A binder for this site must cover greasy side chains and satisfy polar groups on the same stretch of surface, where strands meet loops and methionine and isoleucine lie close to aspartate and arginine. The target is a WYL domain-containing protein from Kiritimatiellota, possibly a single domain of it, and the binder is a nanobody. All structures and outcomes here are computed, so read every effect on binding as a prediction.

Target sequence: MIEQMLRQAVLGKNLIEFDYQGGTKVVEPHMVAHNMQGHILLSAWFVRGDRKFNEEGWQEYMLAGISKLKILPETFPKARFGYNPMDDRKYANIQFCL

Starting nanobody: QVKLQQSGGGLVQPGGSLRLSCAASESISGFYFMGWYRQAPGNQRELVATINSRGYIFYADSVKGRFTISRDNAKNTVYLQMNNLEPGDTAVYYCNLKVLTRGYGLIDYWGQGTQVTVSS

Folding the sequences together gives this model.
Amino acid sequence: MIEQMLRQAVLGKNLIEFDYQGGTKVVEPHMVAHNMQGHILLSAWFVRGDRKFNEEGWQEYMLAGISKLKILPETFPKARFGYNPMDDRKYANIQFCL
Amino acid sequence: QVKLQQSGGGLVQPGGSLRLSCAASESISGFYFMGWYRQAPGNQRELVATINSRGYIFYADSVKGRFTISRDNAKNTVYLQMNNLEPGDTAVYYCNLKVLTRGYGLIDYWGQGTQVTVSS
């Protein structure tokens, strides 16, 4: 369910809103992938919301920690600078991406 | 277009072993990810095992220690050795090869599926 929504948002380039670790985040979702430890991560660009210390630009969110996911009508035009899905030292698998 | 031909499934008793094969119509050395997924009736397709272009391997927790993914680039074939099979491993198994194209497009190639049934 959440994975299907994330696929829609990544491919449609929609911003998403969700709760994570007690705060609300609005991000540009770029990729869902497994890391080398087997956790499923959302790689996204932080736009606004409840900002944690040093939370700017590229962030990775564990899918298991995401709740209240909402696809926003707001869109972004293209991948942010620094987007690197080709870094095969980080990802055991990419499920979907820009 | 790459075609993937799967083989090796079947009916086996609990504790048994099977080896799945996935032969590609082209060289597999150019694929970014190679892997196996499975789908039981009424469930979503789930990741079982992958090997990436650098040779790093991931296994789902449910199969770790029992399943082994491998590849043979000379035969353009990816394998899944499944040992100590349990009834919960019953599913259709799909091989999947992924390439990442210019513009960051991810292209998936899927095999036709192979039924694995573990029952007494």
């Amino acid at each position: 369910m959440i994975e299907q929504m994330l696929r829609q948002a990544v491919l449609g380039k929609n911003l998403i809103e969700f709760d994570y670790q007690g705060g609300t985040k609005v991000v540009e979702p770029h990729m869902v992938a497994h890391n080398m430890q087997g956790h499923i991560l959302l790689s996204a660009w932080f736009v606004r919301g409840d900002r944690k210390f040093n939370e700017e630009g590229w962030q990775e969110y564990m899918l298991a920690g995401i709740s209240k996911l909402k696809i926003l009508p707001e869109t972004f035009p293209k991948a942010r600078f620094g987007y690197n899905p080709m870094d095969d030292r980080k990802y055991a698998n990419i499920q979907f991406c820009l | 277009q790459v075609k993937l031909q799967q083989s090796g499934g079947g009916l086996v008793q609990p504790g048994g072993s099977l080896r799945l094969s996935c032969a590609a119509s082209e060289s597999i050395s150019g694929f970014y990810f190679m892997g196996w997924y499975r789908q039981a009736p009424g469930n979503q397709r789930e990741l079982v095992a992958t090997i990436n272009s650098r040779g790093y391997i991931f296994y789902a927790d449910s199969v770790k220690g029992r399943f082994t993914i491998s590849r043979d680039n000379a035969k353009n074939t990816v394998y899944l050795q499944m040992n100590n099979l349990e009834p919960g491993d019953t599913a259709v198994y799909y091989c999947n090869l992924k390439v990442l194209t210019r513009g960051y497009g991810l292209i998936d190639y899927w095999g036709q599926g192979t039924q694995v049934t573990v029952s007494s």

Numbering runs sequentially along each chain and follows no antibody scheme. Each design is compared with the parent sequence, the best one so far.

The first design makes Y32W in CDR1 and G105S in CDR3, and it scores below the parent sequence. The binder's Tyr32 originally lies against target Met86 and Asp88 and hydrogen-bonds to the backbone from Pro85 to Asp88, while its Gly105 grazes target Leu98. Both replacements add bulk, but the variant has no reliable pose to show which matters.

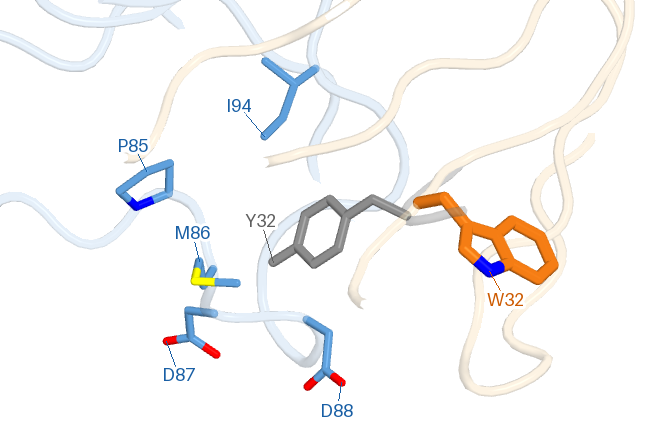
Y32W beside target Pro85, Met86, Asp87 and Asp88, with the old side chain gray, the new one orange and target residues blue. These views use one predicted model apiece and draw its polar contacts as dashes; some don't hold up in repeat predictions, and the text doesn't count them.

Combining K98T and L100I in CDR3 is predicted to diminish binding sharply. In the parent sequence, Lys98 brushes the target strand from Asn93 to Gln95, and Leu100 rests on target Pro85 and Met86. Both new residues branch close to the backbone and might distort the loop, though the binding geometry is too uncertain to tell.

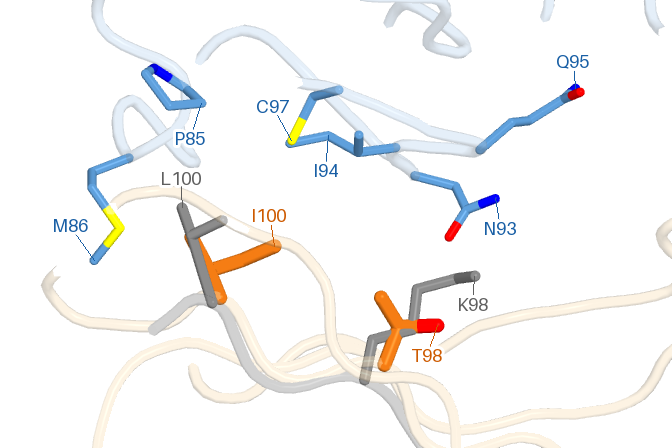
K98T and L100I, laid onto the earlier design's pose, near target Pro85, Met86 and Asn93 to Gln95.

With F58L in CDR2, the design ranks far higher. Leucine keeps the phenylalanine's contacts with target Gly38 and Ala92 and also reaches target His34. Nearby, the binder's Asn52 and Tyr56 settle against Ala92, and Tyr56 gains a hydrogen bond to the backbone of target Met36. The smaller side chain probably lets CDR2 seat more closely, outweighing the backbone hydrogen bonds that binder Tyr32 gives up. F58L is carried forward.

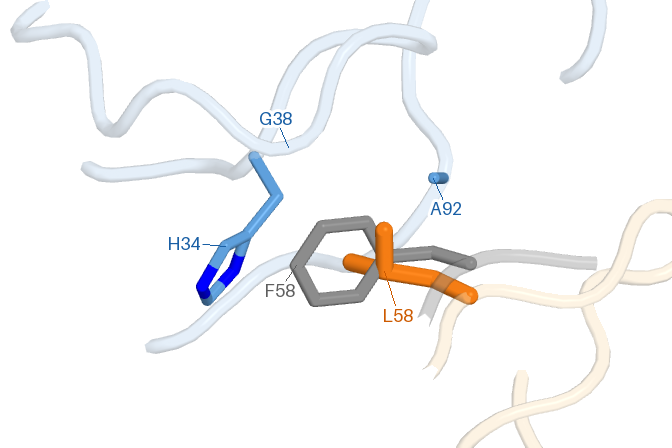
F58L with target His34, Gly38 and Ala92.

L58R together with L106P in CDR3 is expected to reduce affinity greatly, and no dependable pose emerges. Arginine puts a charge where leucine fitted among target His34, Gly38 and Ala92. Proline constrains the backbone where the other leucine met target Ile94. Either could be responsible.

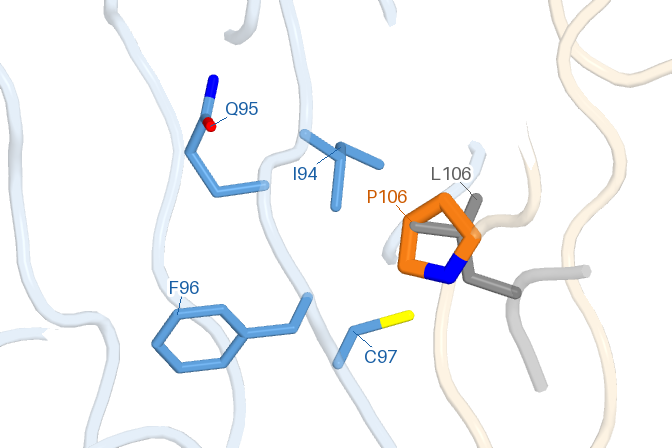
L106P near target Ile94 to Cys97.

A design carrying S53T in CDR2 and L106A ranks lower. Threonine preserves the serine's hydrogen bond to target Asp88, but alanine leaves target Ile94 and only skims Cys97. The binder's Leu100 picks up contact with Ile94, while its Asn52 loses target Ala92. Reduced nonpolar cover is a plausible cause, although the two changes are not separated.

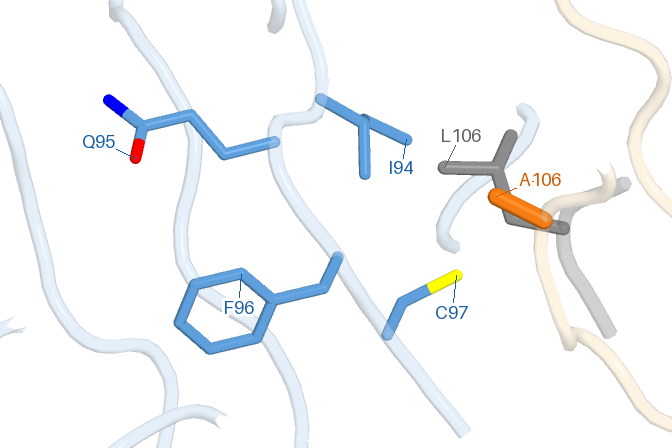
L106A near target Ile94 and Cys97.

The pair Y32N and Y56F, in CDR1 and CDR2, is predicted to boost binding. By now the binder's Tyr32 merely rests on target Met86, and asparagine makes even less contact. Phe56 gives up the tyrosine's hydrogen bond to the backbone of target Met36 but stays against Met36 and Ala92, and binder Leu100 gains target Ile94. Neither tyrosine hydroxyl seems essential. Both changes join the parent sequence, with the credit undivided.

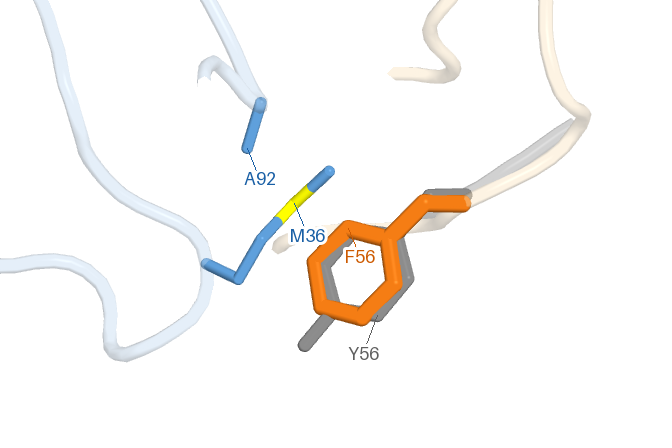
Y56F with target Met36 and Ala92.

S53H alone scores far below the parent sequence. Histidine still hydrogen-bonds to target Asp88 and adds packing against it. However, the neighboring binder Asn52 loses its hydrogen bonds to the backbone of target Asp88 and Tyr91, and binder Thr50 parts from target Asn93. The ring apparently displaces CDR2, a cost that new contacts from binder Phe31 do not repay.

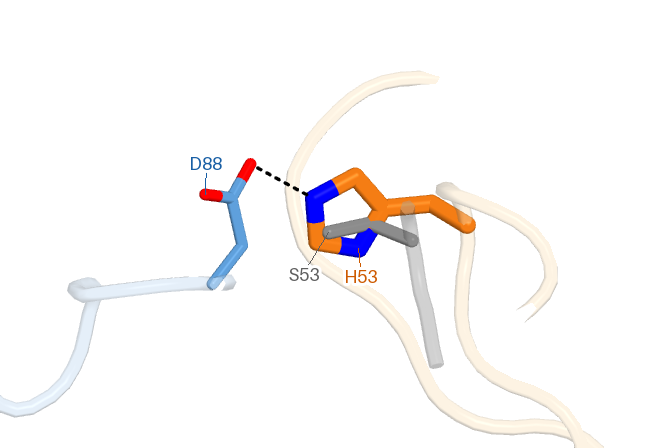
S53H beside target Asp88.

Making F33Y in CDR1 along with L100G is expected to reduce affinity substantially. Tyrosine retains the phenylalanine's contacts with target Ala92, Asn93 and Ile94, adds Asp88 and Tyr91, and hydrogen-bonds to the backbone of Pro85. Glycine, in contrast, all but abandons the target's Pro85, Met86 and Ile94 patch. Uncovering that nonpolar surface and loosening CDR3 may be the greater effect.

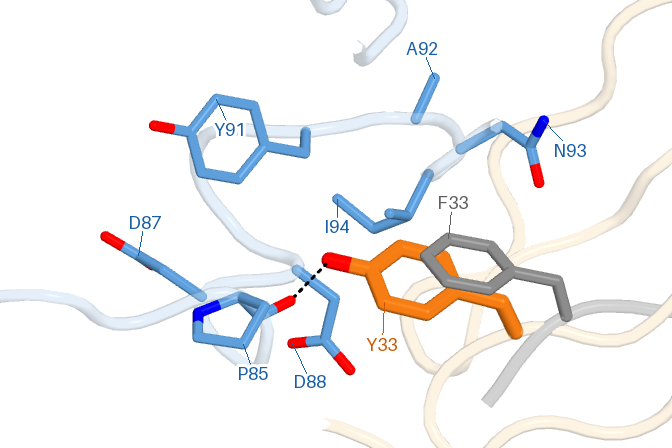
F33Y among target Pro85, Asp88 and Tyr91 to Ile94.

The design with N32I and L106F ranks far lower. Before the changes, binder Asn32 lightly meets target Met86 and binder Leu106 sits on target Ile94. The new side chains may crowd these spots, but without a trustworthy pose the cause remains open.

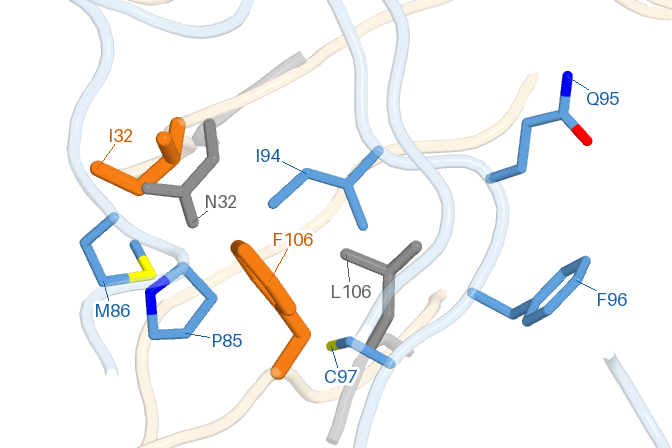
N32I and L106F near target Met86 and Ile94.

L100F with G105T is predicted to diminish binding markedly. Phenylalanine covers target Pro85, Met86 and Ile94 just as leucine does, and threonine stays at the fringe near target Leu98. The losses appear in CDR2, where Asn52 and Ser53 drop their hydrogen bonds to target Asp88 and Leu58 leaves target Gly38. Added bulk in CDR3 may shift the whole binder.

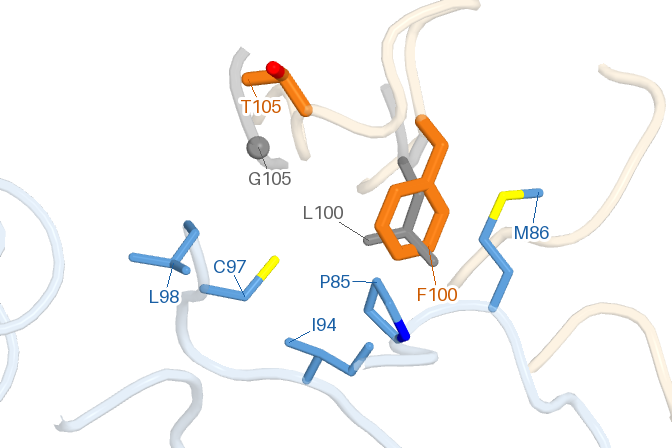
L100F and G105T with target Pro85, Met86, Ile94 and Leu98.

Next, M34R in CDR1 is paired with L106I, and the design scores above the parent sequence. Binder position 34 has no steady contact with the target as either residue, and isoleucine rests on target Ile94 as leucine did. Binder Ser53 trades its hydrogen bond to target Asp88 for simple packing. These contacts do not explain the gain. Both changes are kept.

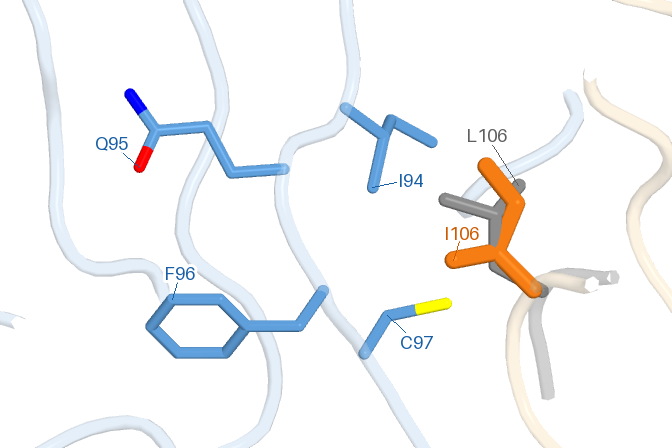
L106I near target Ile94 to Cys97.

F33L is expected to reduce affinity. Leucine holds on to target Asn93 and Ile94 but misses Ala92. The binder's framework Tyr37 and its Thr50 also lose target Asn93, and its Leu58 loses target Gly38, although CDR3 gains contacts elsewhere. The broad aromatic ring seems to help position its neighbors along the target strand.

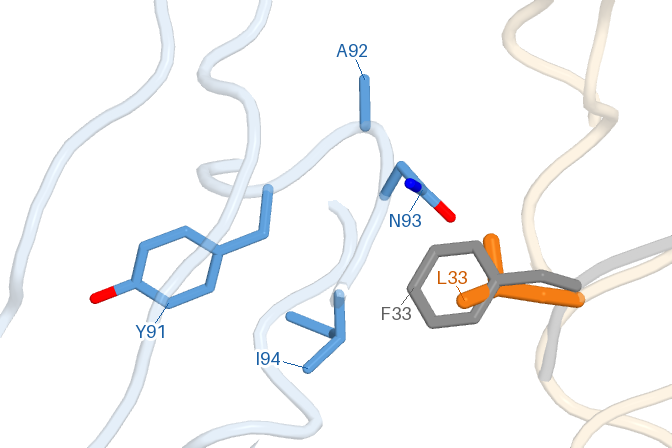
F33L beside target Ala92, Asn93 and Ile94.

Changing CDR2 by S53R and R54E gives a design that ranks lower. Arg53 touches target Asp88, as the serine did, but forms no salt bridge. The original Arg54 has both a salt bridge and a backbone hydrogen bond with Asp88, and it lies against target Arg89 despite their shared charge. Glutamate loses these interactions and sets a negative charge beside Asp88, a likely source of the penalty.

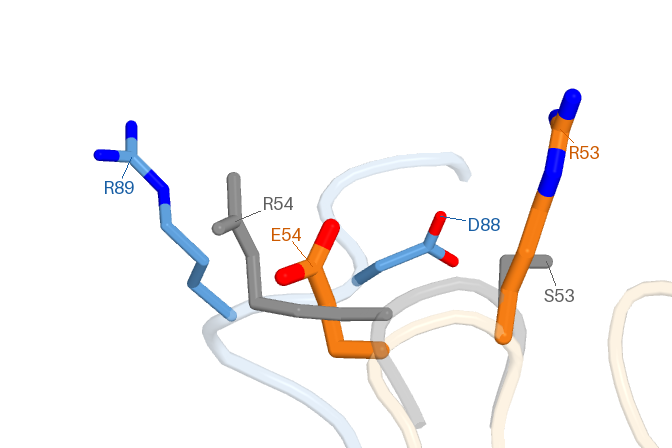
S53R and R54E with target Asp88 and Arg89.

G105D by itself scores well below the parent sequence. Glycine only grazes target Cys97 and Leu98, aspartate only Leu98, and binder Tyr104 actually gains contacts, so the interface offers no clear explanation. CDR3 may need glycine's backbone freedom, or the carboxylate may sit poorly near the target's C-terminus.

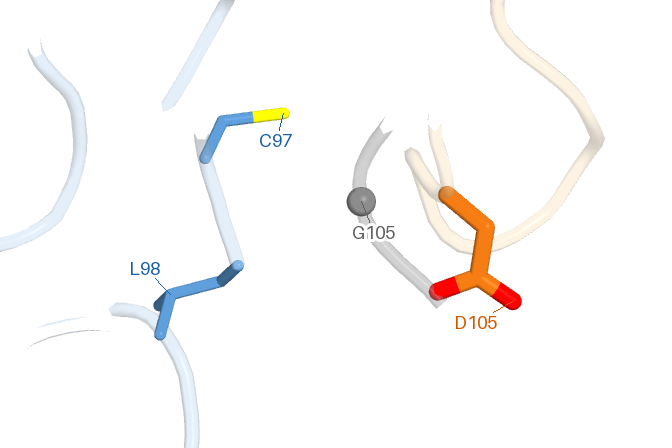
G105D near target Cys97 and Leu98.

F33Y combined with L100K is predicted to diminish binding. This time tyrosine simply matches the phenylalanine's contacts. Lysine keeps target Pro85 and Met86, reaches Cys97 and hydrogen-bonds to the backbone of Leu98, but it leaves Ile94. Its long chain may partly stand in for leucine, though the tyrosine could share in the loss.

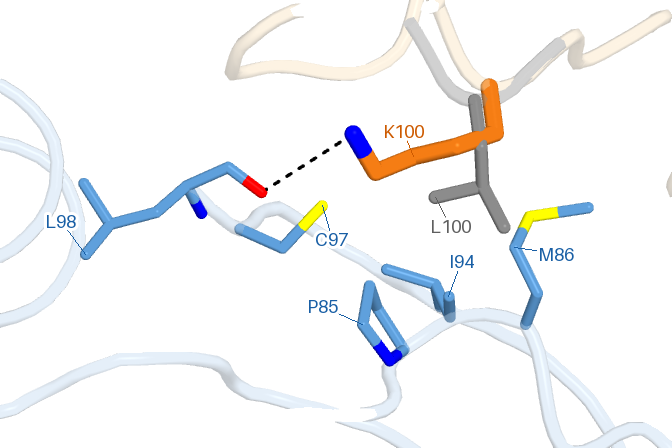
L100K with target Pro85, Met86, Ile94, Cys97 and Leu98.

With F56L, the design ranks much lower. Phenylalanine spans target Met36 and Ala92, whereas leucine touches only Met36. Bridging the two probably takes the reach and flat face of a ring, which tyrosine also supplied.

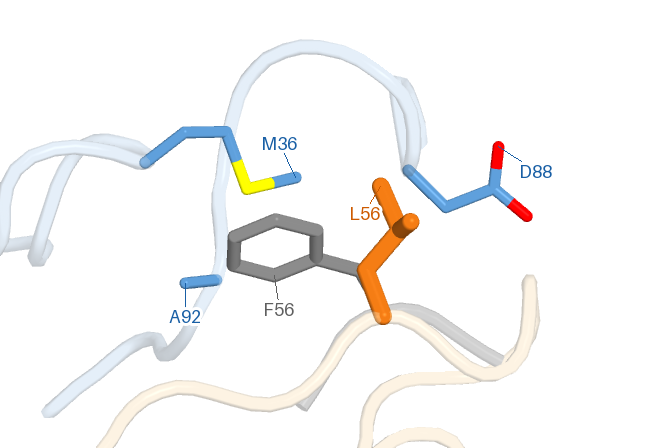
F56L with target Met36 and Ala92.

The best design overall carries Y32N, M34R, Y56F, F58L and L106I. It scores far above the starting nanobody, and its modeled interface is a confident one.

Final nanobody: QVKLQQSGGGLVQPGGSLRLSCAASESISGFNFRGWYRQAPGNQRELVATINSRGFILYADSVKGRFTISRDNAKNTVYLQMNNLEPGDTAVYYCNLKVLTRGYGIIDYWGQGTQVTVSS

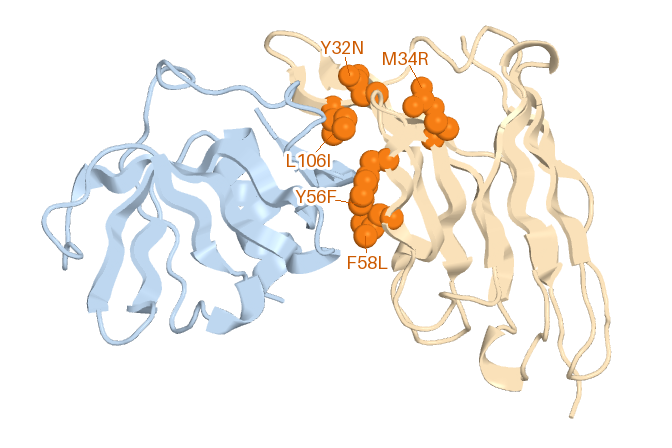
The whole final complex, with the target pale blue, the binder pale orange and side chains that differ from the start as orange spheres.

For this target, the predictions favor nonpolar side chains of well-matched size around Ala92 and Ile94. The binder does best with phenylalanine at 33 along the strand, an aromatic ring at 56 bridging target Met36 and Ala92, and leucine at 58 against target His34, Gly38 and Ala92. Less certainly, since these positions were only changed in pairs, it benefits from Leu100 over target Pro85, Met86 and Ile94, and from isoleucine or leucine at 106.

Polar contacts surround this core in the final model. Binder Tyr37 hydrogen-bonds to target Asn93, binder Asn52 to the backbone of target Asp88 and Tyr91, and binder Lys98 to the backbone of target Ile94. Binder Arg54 supplies the positive partner for target Asp88. The predictions favor keeping binder position 53 small and 105 a glycine, and they argue against leucine at 33 or 56 and an acid facing Asp88. They also discourage adding a local contact at the expense of the CDR2 hydrogen bonds to the target's backbone.